The target is a RUN domain-containing protein from jawed vertebrates, and the starting design is a 72-residue helical minibinder.

Target: MEVSVGESQIQRIIRDLKDAISELNREHKENGEPITDDNTNLYKCCLKLEYLLQFDQKEKTTFLGSRKDYWDYFCNCLAKVKGANDGIRFVKSIPELKTSLGKGRAFIRYSLVHQRLADTVQQCLMNEKLTSDWYYARSPLLKSHLGSDIVDHLYELNEVQFDLASRGHDLDATWPTFAR

Starting design: MKYLTPEEFEALLREQGIPPSDFQAIFSLFLELKGELAAQAPGVSREEYHASLRRLRKVFKEVMQRAKERNQ

Here is the predicted structure of the unmutated complex.
């Protein structure tokens, strides 16, 4: 039997994402309070999601050589989608964010607070042509069963309240500050 | 809160002239209906609201699956 190391690793990351989301739901249900930036399961959730959004992503740069990341993918996916622009405009209005990756992290935080993260990812994955411009074939975003699992897990976050607005600084750092 | 069946969802698509091949428009209707549930949320419990969202998502997935099968 041949086992794809990359595929096995991706399925483990998706399971870790699911487990972190399940814990966020449990914590929120038990204490009834919004999840904040200091939450360890929020950090795990965001880290695993970012890994999936970066796996086998094609290298792209701006005209001046700055690296593009999944933020730019989201921007392209949502550019012509009515009613999807408020998060994009919010993140673009943050002058402290210097990198595509930092903007991507800010956008995930915005989407969590507004309970739109799953909708956004679903919207993007439905655009298979654009997604294939940004990701190689081994990406979970181009494998319909894996993409569907990711989206299903993310929809569970719609039942969780987040209070992240006060802690948006230092998102350009190598070590993300989602949960500290 | 009214429960929408897959057949009722499809009827709304037909009323709006959305063909089964237009997957983006089908998803847009789901988002509109989700927004309507959110507008009704202050009048119901959190559990009722979230149950309604889960049901609506289930209906959307069924409708989308049917649409994909018709376009194979």
């Amino acid at each position: 039997m041949e086992v794809s190391v990359g595929e096995s690793q991706i399925q483990r990351i998706i399971r870790d994402l699911k487990d972190a989301i399940s814990e966020l739901n449990r914590e929120h249900k038990e204490n009834g309070e919004p999840i904040t930036d200091d939450n360890t399961n929020l950090y795990k959730c965001c880290l695993k999601l970012e890994y999936l959004l970066q796996f086998d992503q094609k290298e792209k740069t701006t005209f001046l050589g700055s690296r593009k990341d999944y933020w730019d993918y989201f921007c392209n996916c949502l550019a012509k989608v009515k009613g999807a622009n408020d998060g994009i405009r919010f993140v673009k209005s943050i002058p402290e964010l210097k990198t595509s990756l930092g903007k991507g992290r800010a956008f995930i935080r915005y989407s969590l607070v507004h309970q739109r993260l799953a909708d956004t990812v679903q919207q993007c994955l439905m655009n298979e042509k654009l997604t294939s411009d940004w990701y190689y074939a081994r990406s979970p975003l181009l494998k319909s069963h894996l993409g569907s699992d990711i989206v299903d897990h993310l929809y569970e976050l719609n039942e969780v309240q987040f209070d992240l607005a006060s802690r948006g600084h230092d998102l350009d750092a190598t070590w993300p500050t989602f949960a500290r | 809160m009214k429960y929408l069946t897959p057949e009722e969802f499809e009827a709304l698509l037909r009323e709006q002239g959305i063909p089964p091949s237009d997957f983006q428009a089908i998803f847009s209707l789901f988002l509109e209906l989700k927004g309507e549930l959110a507008a009704q949320a202050p009048g119901v419990s959190r559990e009722e609201y979230h149950a309604s969202l889960r049901r609506l998502r289930k209906v959307f997935k069924e409708v989308m699956q049917r649409a994909k099968e018709r376009n194979q």

All structures and outcomes here come from computational prediction, so real binding may differ.

From the binder's helix 2, Q24 hydrogen-bonds to target Q123, F27 rests against target D119, Q122, Q123 and M126, and F30 lies on target Y155. Binder L31 packs against target D119, which forms a salt bridge with binder K34. On helix 3, H50 and R54 meet target E159, while R57 and K61 pair with target D152.

Each variant is compared with the reference, the best design so far. Substitutions are always in the binder, and residues numbered above 72 belong to the target.

## Variant 1: Positions 24 and 34

What does Q24->D + K34->A do on helix 2?

Prediction: The variant ranks far lower, and cannot be placed reliably on the target. Alanine cannot reproduce the lysine's salt bridge to D119, and aspartate is shorter than the glutamine that reaches Q123. Either change could be responsible.

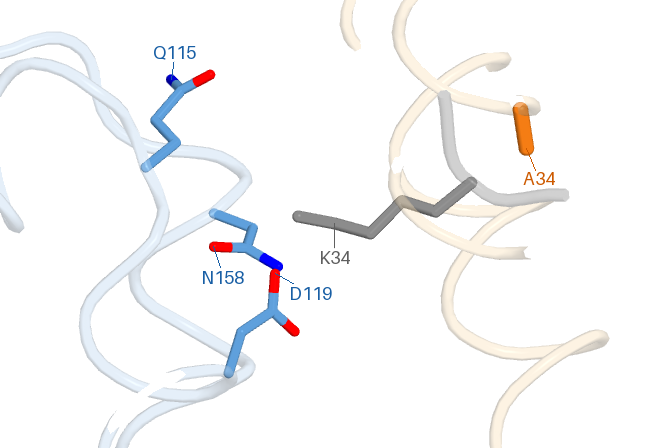
K34->A is laid onto the earlier pose near target Q115, D119 and N158, with the old side chain gray, the new one orange and target residues blue. Dashes in these pictures mark polar contacts in a single prediction; only those that persist from model to model count as bonds in the text.

## Variant 2: Positions 57 and 60

How does helix 3 respond to R57->Y + F60->T?

Prediction: Binding is expected to be much weaker, with no dependable pose. R57 pairs with D152 and leans on Y155, while F60 only grazes Q122. A charge and a large ring go together, so their effects cannot be separated.

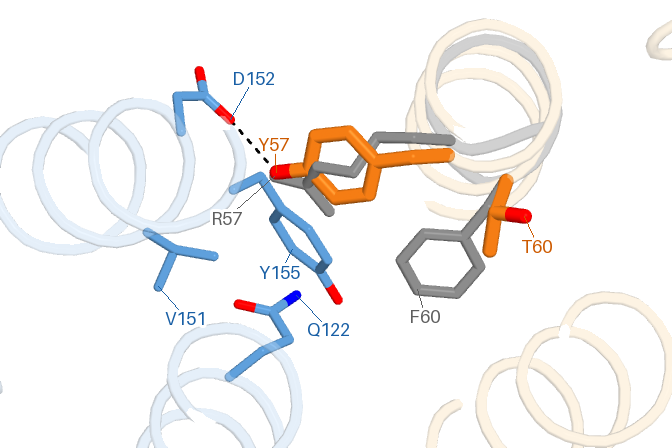
R57->Y and F60->T are shown with target Q122, D152 and Y155.

## Variant 3: Positions 9 and 27

What follows from F9->I + F27->Y?

Prediction: This variant ranks lower. Y27 keeps the phenylalanine's packing and adds a hydrogen bond to D119, while the hydrogen bond from Q24 moves to the backbone of Q123. Position 9, on helix 1, has no lasting target contact either way. Burying a hydroxyl or disturbing the binder's fold may cost more than the new bond repays.

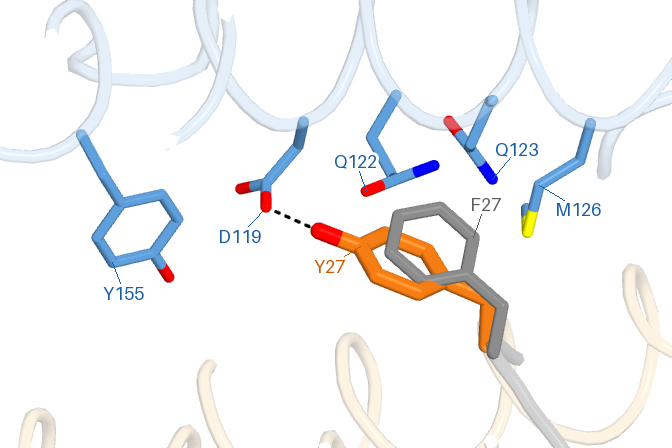
F27->Y is shown among target D119, Q122, Q123 and M126.

## Variant 4: Positions 31 and 61

What about L31->I + K61->F?

Prediction: The pair is expected to hurt badly, leaving the binder's placement uncertain. Phenylalanine cannot replace the salt bridge from K61 to D152, a plausible cause, though branched isoleucine may also fit less well where leucine meets D119.

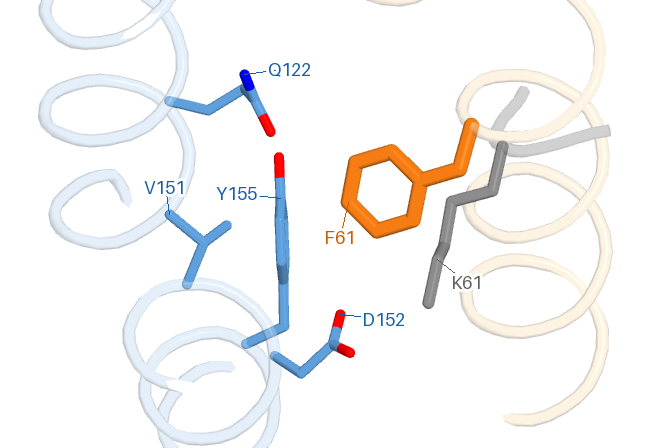
K61->F is shown near target Q122, D152 and Y155.

## Variant 5: Positions 28, 34 and 57

How does S28->N + K34->R + R57->Y fare?

Prediction: It is predicted to bind more tightly and becomes the reference. R34 keeps the salt bridge to D119. Y57 trades its predecessor's salt bridge for a hydrogen bond to D152, and packs against both D152 and Y155. F60 settles onto Q122, L31 loses its packing on D119, and position 28 stays uninvolved.

No single substitution can claim the gain. Still, tyrosine is tolerated at 57 here, which casts suspicion on F60->T in variant 2.

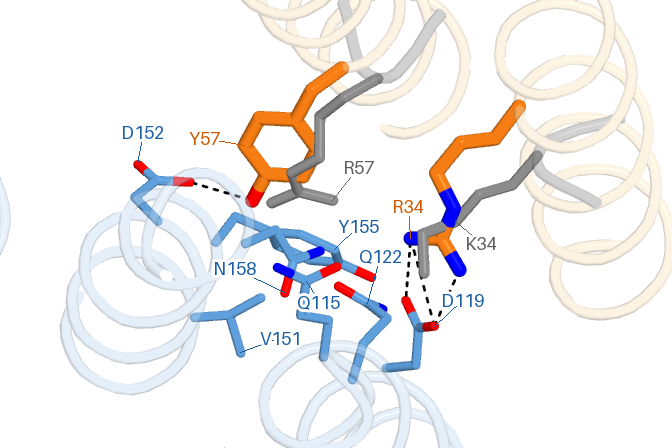
R57->Y and K34->R are shown with target D119, D152 and Y155.

## Variant 6: Positions 23 and 46

What happens with F23->P + R46->E at the margins?

Prediction: The design ranks higher, and both substitutions carry forward. Position 23 skims M126 before and after, and position 46 gives up a faint contact with target H28. These contacts do not explain the gain, although proline may suit the start of helix 2.

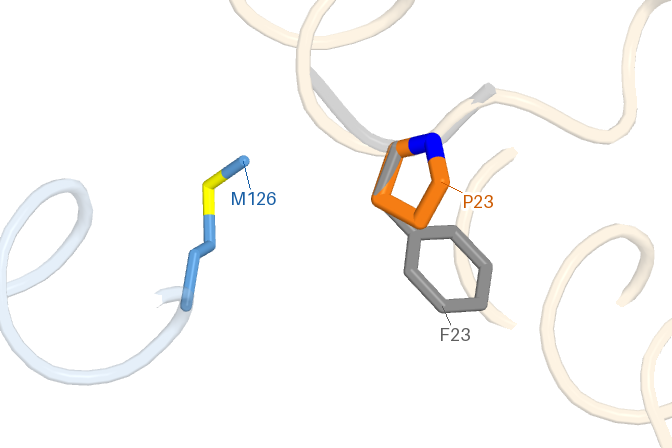
F23->P is shown beside target M126.

## Variant 7: Positions 27, 57 and 60

Where does F27->L + Y57->L + F60->P lead?

Prediction: Much weaker binding is predicted, and no trustworthy pose emerges. The rings that cover M126, Y155 and Q122 all disappear, along with the hydroxyl that bonds to D152. Proline within helix 3 may also bend it.

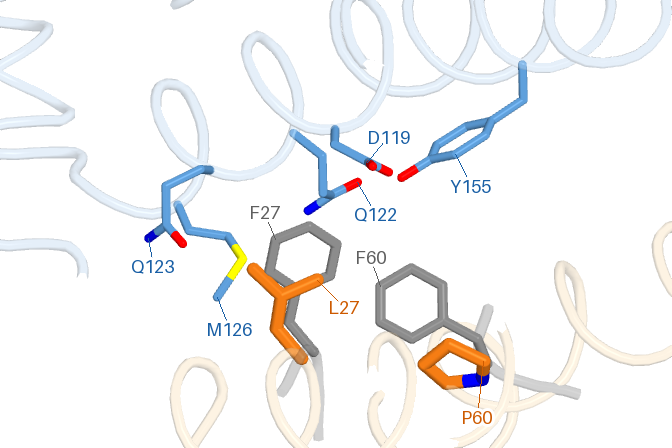
F27->L and F60->P are overlaid on the earlier pose near target Q122, Q123 and M126.

## Variant 8: Positions 24, 30 and 61

What is the effect of Q24->R + F30->Y + K61->R?

Prediction: The variant falls far below the reference, without a settled binding position. The substitutions at 30 and 61 keep the ring facing Y155 and the charge facing D152. Q24->R is the sharper change, putting a long cation where a neutral amide meets Q123 and M126, but it is not tested alone.

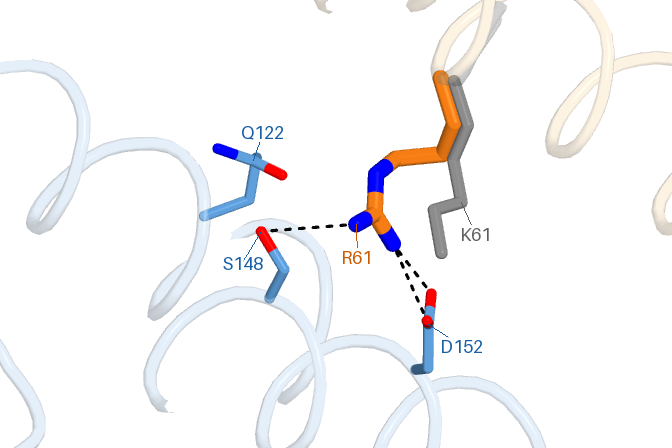
K61->R is shown with target Q122, S148 and D152.

## Variant 9: Positions 54 and 64

What does helix 3 make of R54->D + M64->W?

Prediction: These substitutions are expected to hurt greatly. The salt bridge to E159 is gone, and D54 finds no stable partner. W64 lies against M126 as methionine does, but Y57 loses its packing on D152. Placing an acid near acidic E159 is a likely contributor.

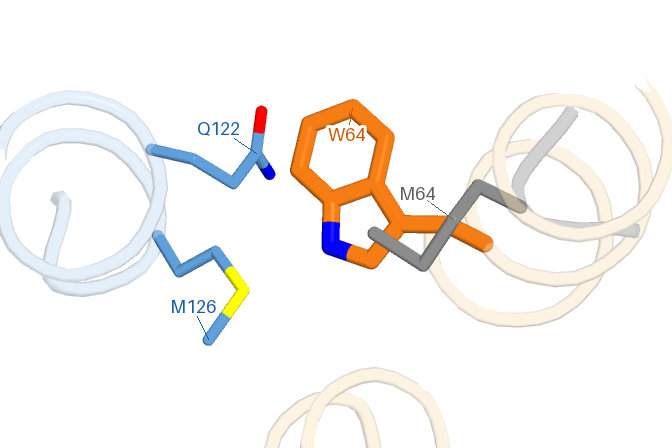
M64->W is shown next to target Q122 and M126.

## Variant 10: Positions 27, 57 and 68

How does F27->L + Y57->F + K68->Q compare?

Prediction: It ranks much lower, and its docking is unresolved. Leucine offers less surface to the patch around Q123 and M126, phenylalanine lacks the hydroxyl for D152, and glutamine shortens the side chain that hydrogen-bonds to S144. Several modest losses may add up.

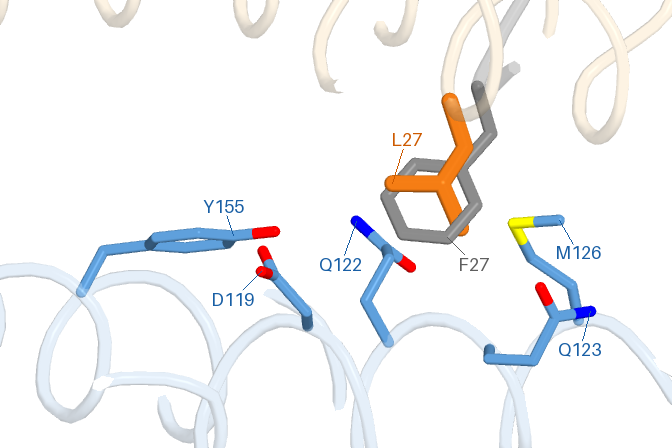
F27->L is shown among target D119, Q122, Q123 and M126.

## Variant 11: Positions 30, 57 and 68

What comes of F30->R + Y57->N + K68->G?

Prediction: The binder is predicted to bind far more weakly, with no convincing placement. Both rings that lie against Y155 give way to polar side chains. Glycine also removes the side chain that reaches S144 and tends to loosen helices.

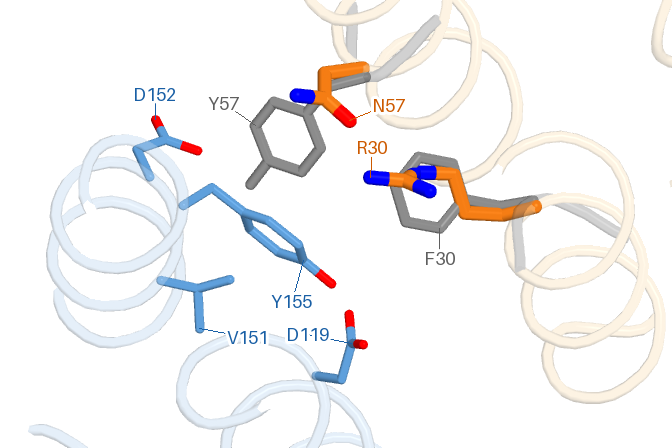
Y57->N and F30->R are laid onto the earlier pose near target D119, D152 and Y155.

## Variant 12: Positions 23, 34 and 54

And P23->L + R34->T + R54->E?

Prediction: The ranking drops steeply, and the pose becomes unreliable. Threonine cannot form a salt bridge with D119, and glutamate would be expected to repel E159. These changes probably matter more than replacing a proline that just brushes M126.

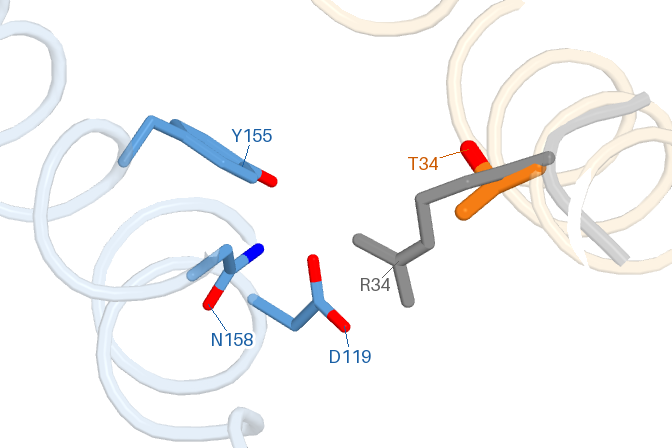
R34->T is overlaid on the earlier pose near target D119, Y155 and N158.

## Variant 13: Positions 27, 34 and 54

What does F27->M + R34->T + R54->M bring?

Prediction: A large loss of binding is expected, with no well-defined complex. No acid is introduced this time, but the charges that pair with D119 and E159 are still removed. Flexible methionine may also fill the space by M126 less well than a ring.

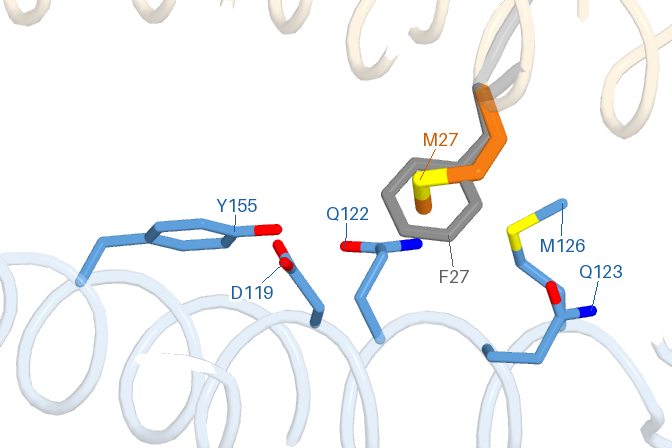
F27->M is laid onto the earlier pose among target D119, Q122, Q123 and M126.

## Variant 14: Positions 2 and 30

What changes with K2->E + F30->Y?

Prediction: Tighter binding is predicted, making this the new reference. Y30 packs on Y155 as phenylalanine does, and loop position 2 has no persistent target contact, so the contacts leave the gain unexplained. The result does suggest that F30->Y was not the main trouble in variant 8.

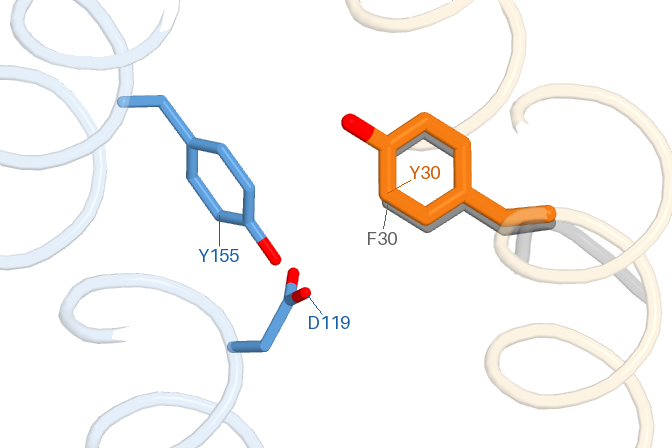
F30->Y is shown with target D119 and Y155.

## Variant 15: Positions 30, 34 and 64

How does the interface take Y30->N + R34->L + M64->T?

Prediction: The combination is expected to hurt severely, and where the binder sits is unclear. It removes a ring from Y155 and the positive partner from D119. M64 only lightly meets Q122 and M126, though threonine could weaken its helix.

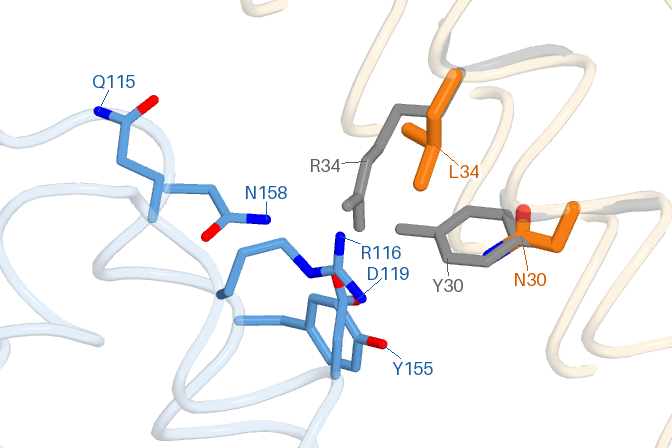
R34->L and Y30->N are overlaid on the earlier pose near target D119, Y155 and N158.

## Variant 16: Positions 31 and 61

What results from L31->K + K61->R?

Prediction: This design ranks lower. R61 keeps the lysine's salt bridge to D152 and hydrogen bond to S148, adding a hydrogen bond to Q122 and packing on S148. K31 merely grazes D119 and Q123, forming no salt bridge. The added contacts do not account for the decline; perhaps leucine helps hold the binder's own helices together.

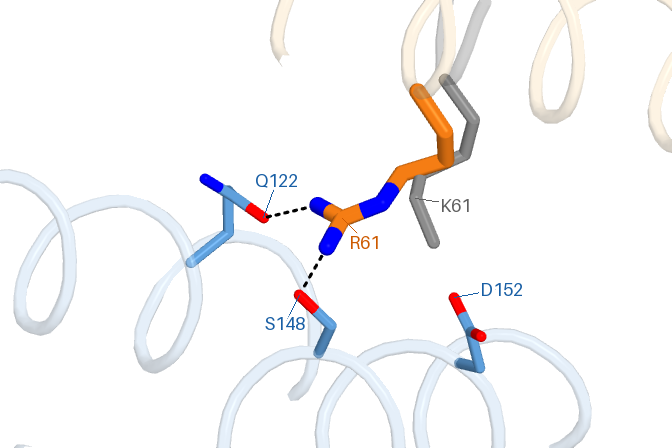
K61->R is shown with target Q122, S148 and D152.

## Variant 17: Positions 23 and 64

What do P23->M + M64->I do near M126?

Prediction: Binding is predicted to be far weaker, with no credible pose. Both original residues touch the target only lightly, so lost contacts explain little. Losing proline or adding a branched side chain may alter the binder's shape.

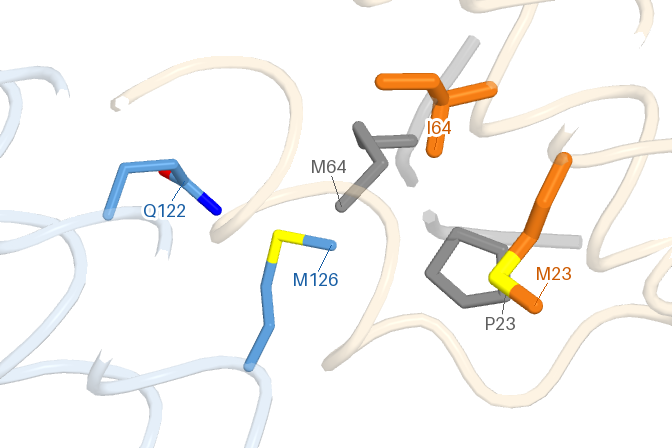
M64->I and P23->M are laid onto the earlier pose near target Q122 and M126.

## What the target favors

The best design is variant 14, which carries K2->E + F23->P + S28->N + F30->Y + K34->R + R46->E + R57->Y. It ranks far above the start, and its interface is predicted with confidence.

Final design: MEYLTPEEFEALLREQGIPPSDPQAIFNLYLELRGELAAQAPGVSEEEYHASLRRLYKVFKEVMQRAKERNQ

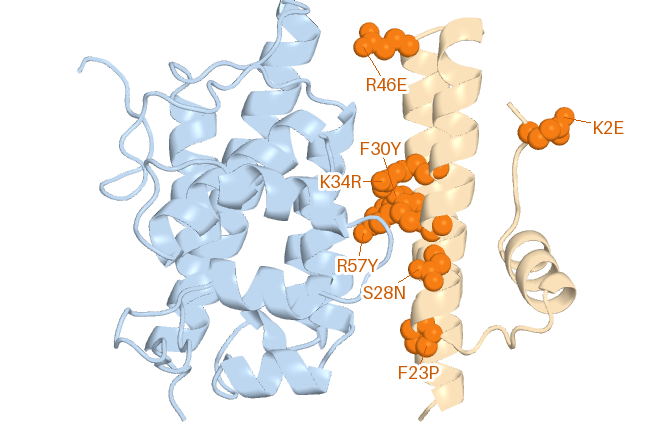
The final complex shows the target in pale blue, the binder in pale orange and side chains changed from the start as orange spheres.

The predictions favor aromatic side chains along the target's helices: F27 against D119, Q122, Q123 and M126, Y30 and Y57 against Y155, and F60 against Q122. Y57 also offers its hydroxyl to D152.

They favor positive partners for the target's acids: R34 for D119, K61 for D152 and R54 for E159, even though R54 lies near target K29. Q24, K61 and K68 supply hydrogen bonds to Q123, S148 and S144, and H50 rests on E159.

Since substitutions are always tested in groups, advice on any single position is an inference. The predictions argue against removing or reversing those positive charges, replacing the rings with non-aromatic residues, or putting a charge at 24. They also suggest keeping P23 and M64 despite their light contacts, and caution against assuming that an extra hydrogen bond makes a better design.